How can a small helical protein hold on to a surface that mixes grease and charge? The site on this target, a PilZ domain-containing protein from Acidobacteriota, sets valine, leucine and tryptophan side chains among several glutamates and exposed backbone groups. A binder has to cover the nonpolar parts without depriving the polar ones of partners.

The target sequence is MEERRQTERVKVALDARWEGVLAQCSGTVVDLSITGCFILTPDQVQPKELIRIEIALPSSGQLYLWGEVVYQVSEMGFALRFTGMEDTEQAMLELLMNYLHEAESELQTCA

The starting binder, a 73-residue minibinder, is NNKEAAREIIRILREVAEGKLDLNVGVEQLVRAFREGKFSPEQKKRALRFVKEYLRRMKGGKEASERLEKLVQ

Here is the predicted structure of the unmutated complex.
Amino acid sequence: MEERRQTERVKVALDARWEGVLAQCSGTVVDLSITGCFILTPDQVQPKELIRIEIALPSSGQLYLWGEVVYQVSEMGFALRFTGMEDTEQAMLELLMNYLHEAESELQTCA
Amino acid sequence: NNKEAAREIIRILREVAEGKLDLNVGVEQLVRAFREGKFSPEQKKRALRFVKEYLRRMKGGKEASERLEKLVQ
């Protein structure tokens, strides 16, 4: 149901870097959707912080997205909601999501 | 401290993006936040780059970002 027709969340492990006004750090994006992500990272943020995240694409290159922190989980990471997305950013994210959904589907349905 | 300055910077950017604050007034407030914040030189340079990138996404933002940089540095 949810994974079949939803593009809401895909489990991933994408290298990323993020920055805010004060800090920058690396991390791993472990949940990704067209509206946001969760990133594992050793550094802390606070809710409502403005973040730019650079997500490494599986093929090559990077995807840059702006977002706002929704919540943090101590010692783990934070949830980011994407904001102010431009058309090119949205198109690239949709392509990435299609790729990730196809990869997930192959693990399920490949015979 | 620099955490308070960072929160002020974020508030200013959000208000400008929402159209609640004039961009030129926003730049003046950003300059004050950068000057009054206790940023190390490296933190200031990085934070300024971050803010400039965000501003450039707005109408008139390229010119505003250049003015911000001049007044802060």

The structures and binding effects described here may be plausible, but all are computed and none is measured. Each variant is built on the best design so far, the incumbent, and compared with it.

## Methionines at 50 and 51

What does F50M + V51M do? In the binder's third helix, Phe50 lies against target Glu19, Gly20, Val21, Leu50 and Trp66, while Val51 has no lasting target contact.

The pair is predicted to be harmless but no improvement, so the incumbent stays. Met50 keeps the ring's partners and adds target Ile51, Met51 makes no steady contact, and the first helix loses some of its hold on target Val21. A long, flexible side chain can probably stand in for the ring.

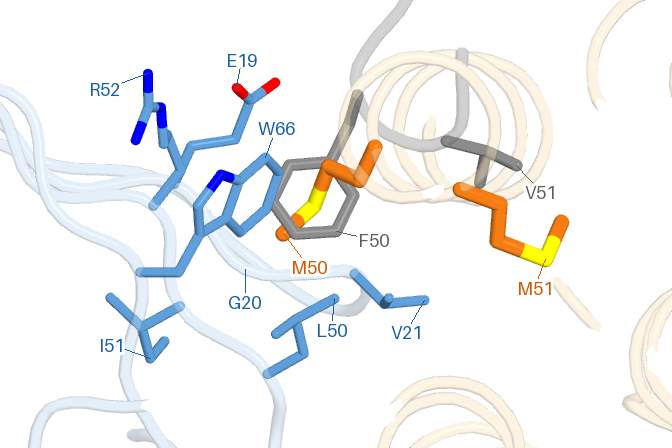
F50M + V51M near target Val21, Leu50 and Trp66, with old side chains gray, new ones orange and target residues blue. The close-ups each come from a single predicted structure, whose polar contacts are dashed; the text counts only contacts that most of the models share.

## Asparagine at 17

Does A17N matter, when the first helix's Ala17 has no steady contact with the target?

It comes out behind in the prediction. Asn17 makes no contact either, though binder Arg46 loses its salt bridge to target Glu19. Asparagine suits helices less well than alanine, but the contacts offer no direct explanation.

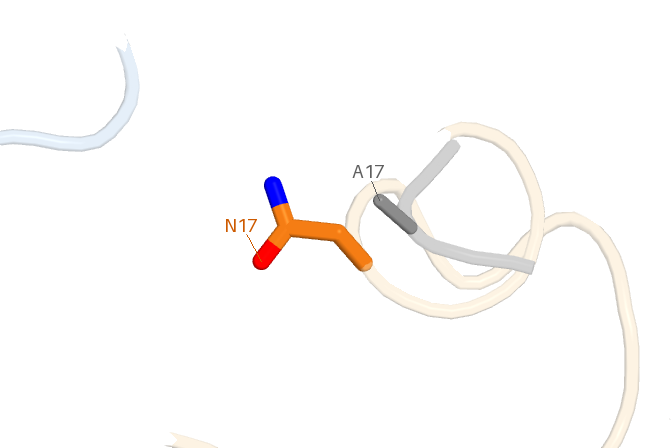
A17N, with no target residue close enough to be drawn.

## Glutamate at 50

How does F50E fare, putting an acid where the binder's ring meets target Val21, Leu50 and Trp66?

It ranks far lower, and no reliable bound arrangement emerges. Burying a carboxylate among nonpolar groups, next to target Glu19, is probably costly.

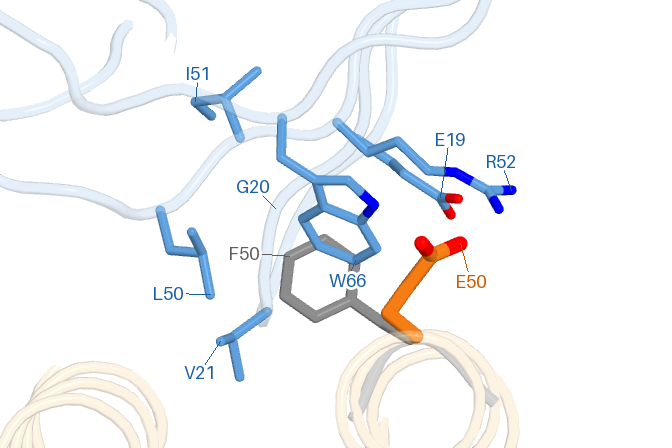
F50E laid onto the earlier design's pose, near target Glu19, Val21, Leu50 and Trp66.

## Positions 6 and 46

What follows from A6V + R46E? Binder Ala6 touches target Val21 and Leu22. Binder Arg46 pairs with target Glu19 and hydrogen-bonds to the backbone from Gly20 to Leu22.

The combination is predicted to be harmful. Val6 keeps alanine's partners, but Glu46 trades arginine's network for a hydrogen bond to target Gln24, and binder Glu53 ends up close to the like-charged Glu19. The charge reversal is a plausible cause, though valine may contribute.

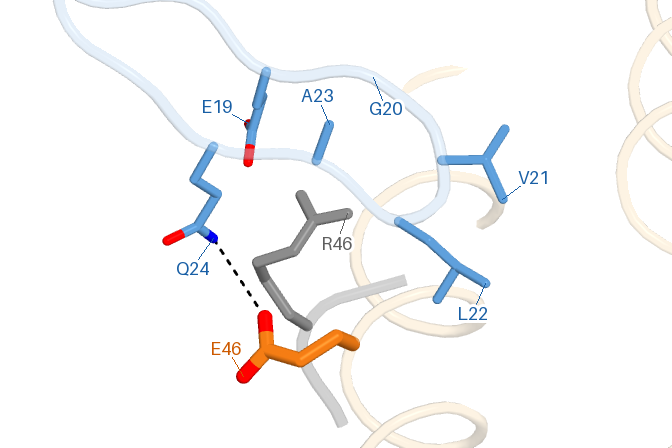
R46E beside target Glu19 through Gln24.

## Phenylalanine at 54

What happens when Y54F removes the hydroxyl from binder Tyr54, which rests against target Leu50 and Trp66?

This variant ranks lower. Phe54 keeps both neighbours, while binder Arg46 loses its bonds to target Glu19, Gly20 and Val21. The hydroxyl has no evident target partner, so any role it plays may be indirect.

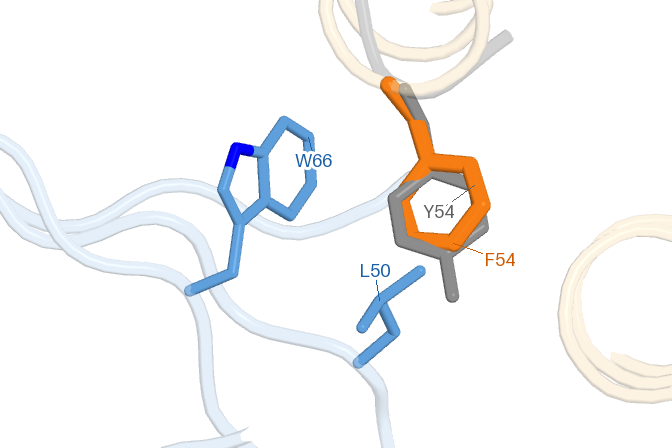
Y54F next to target Leu50 and Trp66.

## Leucine at 50

How about F50L, which keeps the binder nonpolar where Phe50 spans target Val21, Leu50 and Trp66?

It comes out far behind in the prediction, with no dependable placement on the target. Since the methionine variant is tolerated, greasiness alone seems insufficient: shorter, branched leucine may lack the reach or shape to fill this space.

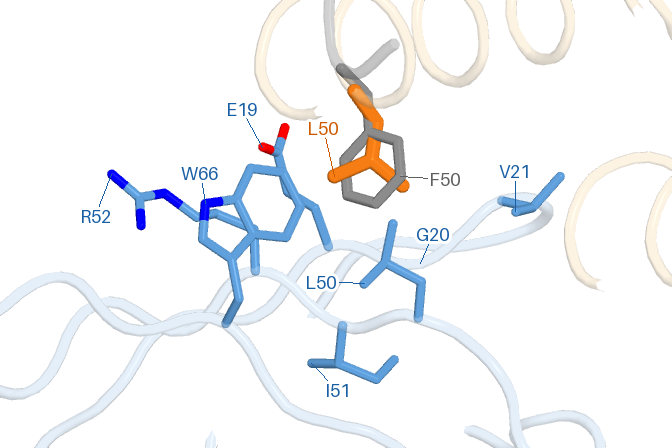
F50L among target Gly20, Val21, Leu50 and Trp66.

## Rings at 10 and 53

What comes of I10H + E53Y? Binder Ile10 contacts target Val21, Glu49 and Leu50, and binder Glu53 leans on target Trp66.

Together they are predicted to be very harmful. Both rings retain the old contacts and His10 adds a hydrogen bond to the backbone of target Leu50, while the Arg46 bridge to target Glu19 disappears. The rings may be awkwardly bulky, but the contacts do not account for so large a drop.

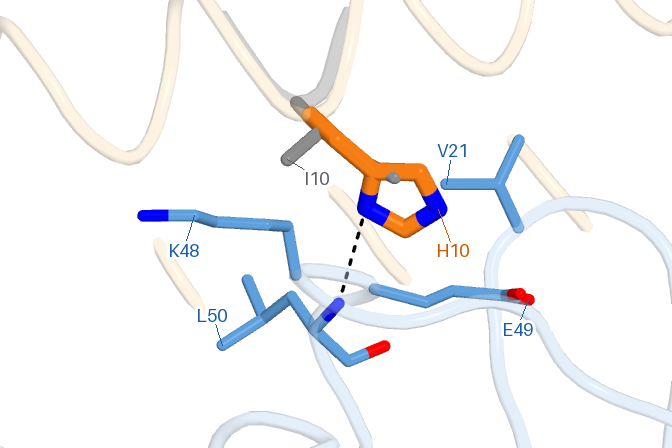
I10H near target Val21, Lys48, Glu49 and Leu50.

## Positions 6 and 39

What is the effect of A6N + F39I? Binder Ala6 meets target Val21 and Leu22, and Phe39, in a binder loop, also meets Leu22.

The variant ranks lower. Both new residues still touch Leu22, but Asn6 and binder Ile10 lose Val21. A polar amide may suit this nonpolar loop poorly, although the loss of the ring at 39 could also matter.

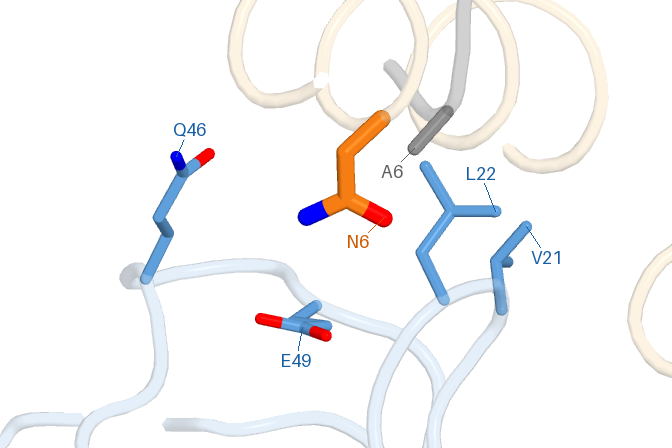
A6N near target Val21, Leu22, Gln46 and Glu49.

## Tyrosine at 50, aspartate at 53

How does F50Y + E53D compare? Binder Phe50 and Glu53 both touch target Trp66, and the ring also reaches the Val21 loop and Leu50.

It falls far behind in the prediction. Tyr50 swaps nonpolar contact with target Leu50 for a hydrogen bond to its backbone, and Asp53 leaves Trp66 for a salt bridge with target Arg52. The new polar bonds apparently fail to repay the lost packing, with neither mutation singled out.

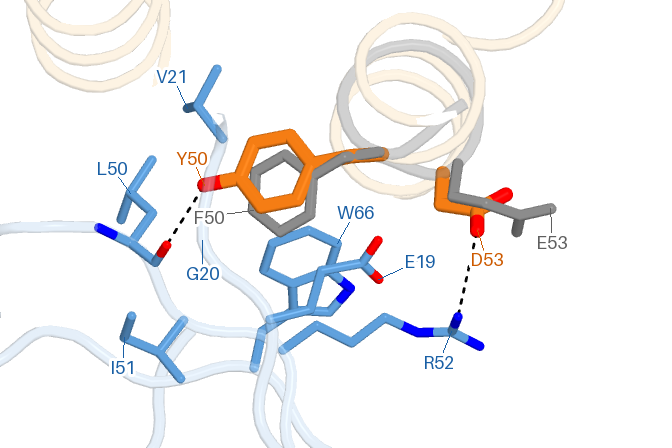
F50Y + E53D near target Leu50, Arg52 and Trp66.

## Positions 10 and 57

Where does I10K + R57V lead? Binder Ile10 sits by target Val21, Glu49 and Leu50. Binder Arg57 lies along target Trp66, hydrogen-bonds to the Gly84 backbone and forms salt bridges with Glu86 and Glu89.

The pair ranks much lower, and the complex cannot be modelled with confidence. Valine has neither arginine's charge nor its reach, and lysine brings a charge to a partly nonpolar spot, so either could be responsible.

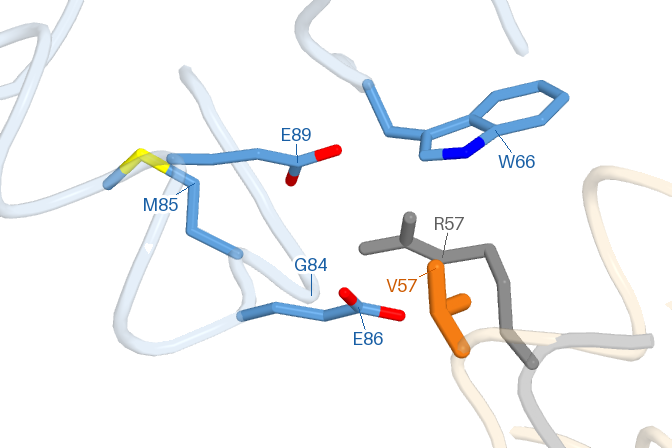
R57V near target Trp66, Gly84, Glu86 and Glu89.

## Aspartate at 53, methionine at 54

What does E53D + Y54M bring? Both original binder residues touch target Trp66, and Tyr54 also touches target Leu50.

It is predicted to be severely harmful, leaving no trustworthy binding geometry. Shortening one side chain and removing its neighbour's ring may uncover too much of Trp66.

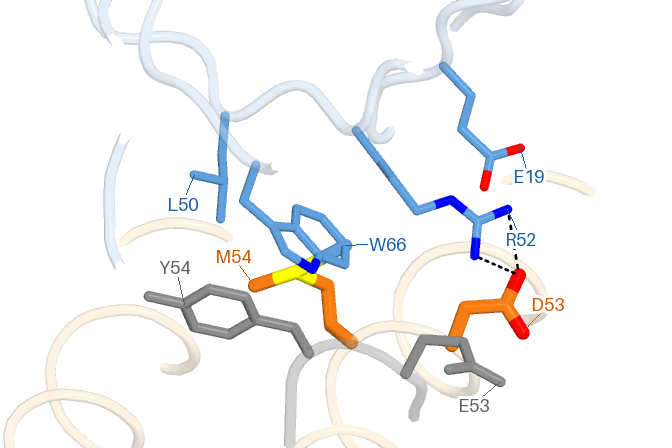
Y54M + E53D near target Leu50, Arg52 and Trp66.

## The arginines at 14 and 57

What about R14E + R57H? Binder Arg14 hydrogen-bonds to the backbone of target Lys48, while Arg57 engages target Trp66, Gly84, Glu86 and Glu89.

This variant ranks far lower. Glu14 sits near target Glu68, acid against acid, and His57 merely touches Glu86, with no salt bridge. Repulsion and lost charge pairing probably both contribute.

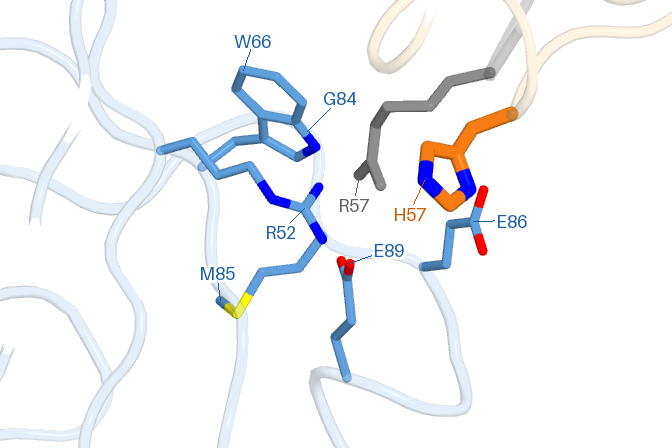
R57H near target Trp66, Gly84, Glu86 and Glu89.

## Threonine at 9

How does I9T affect the binder, whose Ile9 rests against target Val21?

The mutation comes out behind in the prediction. Thr9 has no lasting target contact, and binder Arg46 loses its bonds to target Glu19, Gly20 and Val21. A smaller, more polar side chain probably covers Val21 less well.

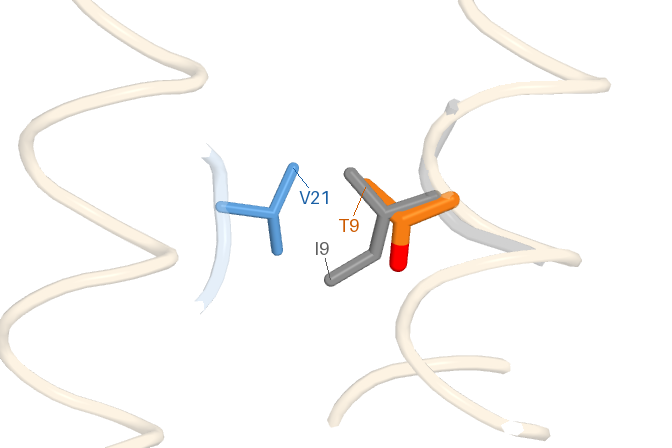
I9T beside target Val21.

## Methionine at 53

What does E53M do to the spot where binder Glu53 meets target Trp66?

It ranks higher and becomes the incumbent. Met53 lies against both Trp66 and target Arg52. A flexible, uncharged chain probably suits the tryptophan better and removes an acid from the vicinity of target Glu19. The Arg46 bridge to Glu19 vanishes here too, so its loss is a weak explanation for the earlier setbacks.

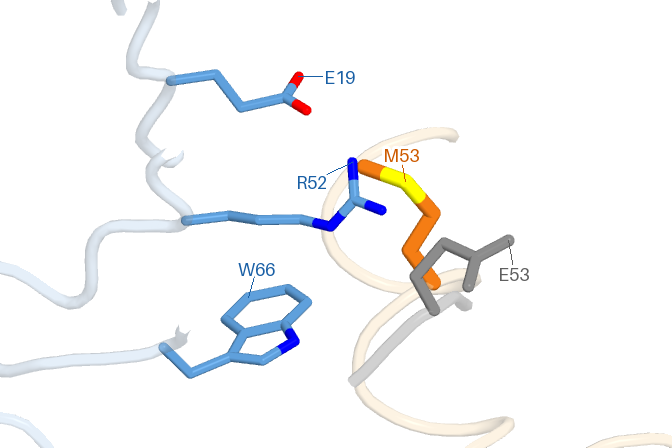
E53M near target Glu19, Arg52 and Trp66.

## Position 54 beside Met53

How does Y54F behave with Met53 in place, and binder Tyr54 still against target Leu50 and Trp66?

Again it is predicted to be harmful, and the incumbent keeps its tyrosine. Phe54 has the same partners and nothing else shifts. The preference for the hydroxyl thus holds in both backgrounds, although the contacts leave it unexplained.

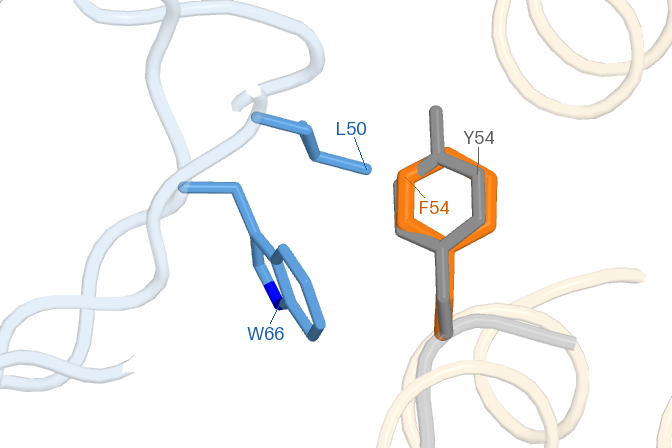
Y54F against target Leu50 and Trp66.

## Positions 10 and 14

What results from I10N + R14L? Binder Ile10 touches target Val21, Glu49 and Leu50. In the incumbent, Arg14 bonds to the backbone of target Lys48 and pairs with Glu68.

The variant comes out far ahead in the prediction and takes over as incumbent. Asn10 gives up Val21, keeps Glu49 and hydrogen-bonds to the backbone of target Leu50. Leu14 rests against target Glu68, and binder Leu13 now reaches Leu50, although binder Glu18 also nears the like-charged Glu68.

The first helix may be seating itself better against the target's strands. Neither mutation is tested alone, and His10 makes the same backbone bond in a much lower-ranked variant, so that bond is no guarantee.

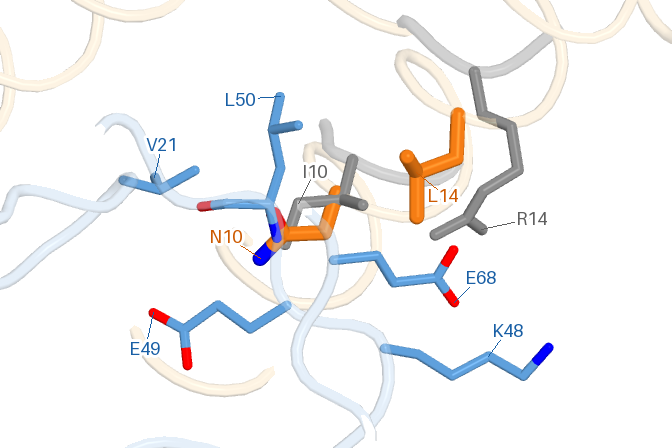
I10N + R14L near target Val21, Lys48, Glu49, Leu50 and Glu68.

## What the target asks of a binder

The best design overall carries I10N + R14L + E53M and ranks far higher than the start, with a confidently predicted interface. Its sequence is NNKEAAREINRILLEVAEGKLDLNVGVEQLVRAFREGKFSPEQKKRALRFVKMYLRRMKGGKEASERLEKLVQ

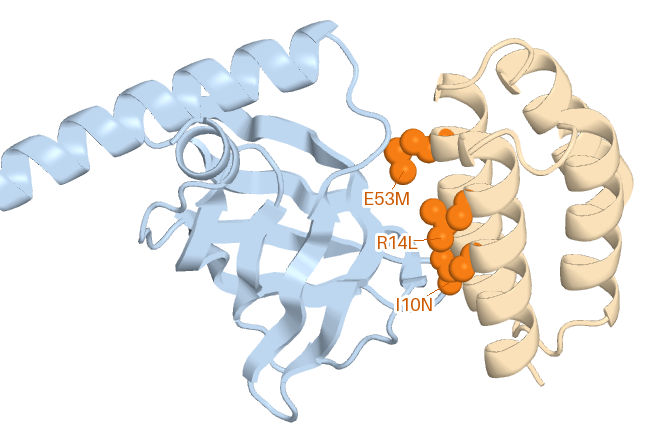
The final complex, with the target pale blue, the binder pale orange and side chains that differ from the start as orange spheres.

The predictions favor a nonpolar centre over target Val21, Leu50 and Trp66. That means phenylalanine at binder position 50 (methionine appears tolerable), flexible methionine at 53 and tyrosine at 54. Binder Ala6, Ile9 and Phe39 cover the target's Val21 and Leu22 loop, and variants that make 6 or 9 polar rank lower.

At the edges, they favor Asn10 and Leu14 together along the target's strands, and a long, positive Arg57 facing target Glu86 and Glu89, though that arginine is only ever replaced alongside another mutation. Binder Arg46 makes no steady contact in the final model, so its early network looks dispensable.

The clearest things to avoid are glutamate or leucine at 50, phenylalanine at 54, threonine at 9 and asparagine at 17. Paired mutations also caution against aspartate at 53 and acids at 14 or 46. Added hydrogen bonds and salt bridges do not by themselves improve predicted binding, particularly when they come at the cost of covering target Leu50 and Trp66.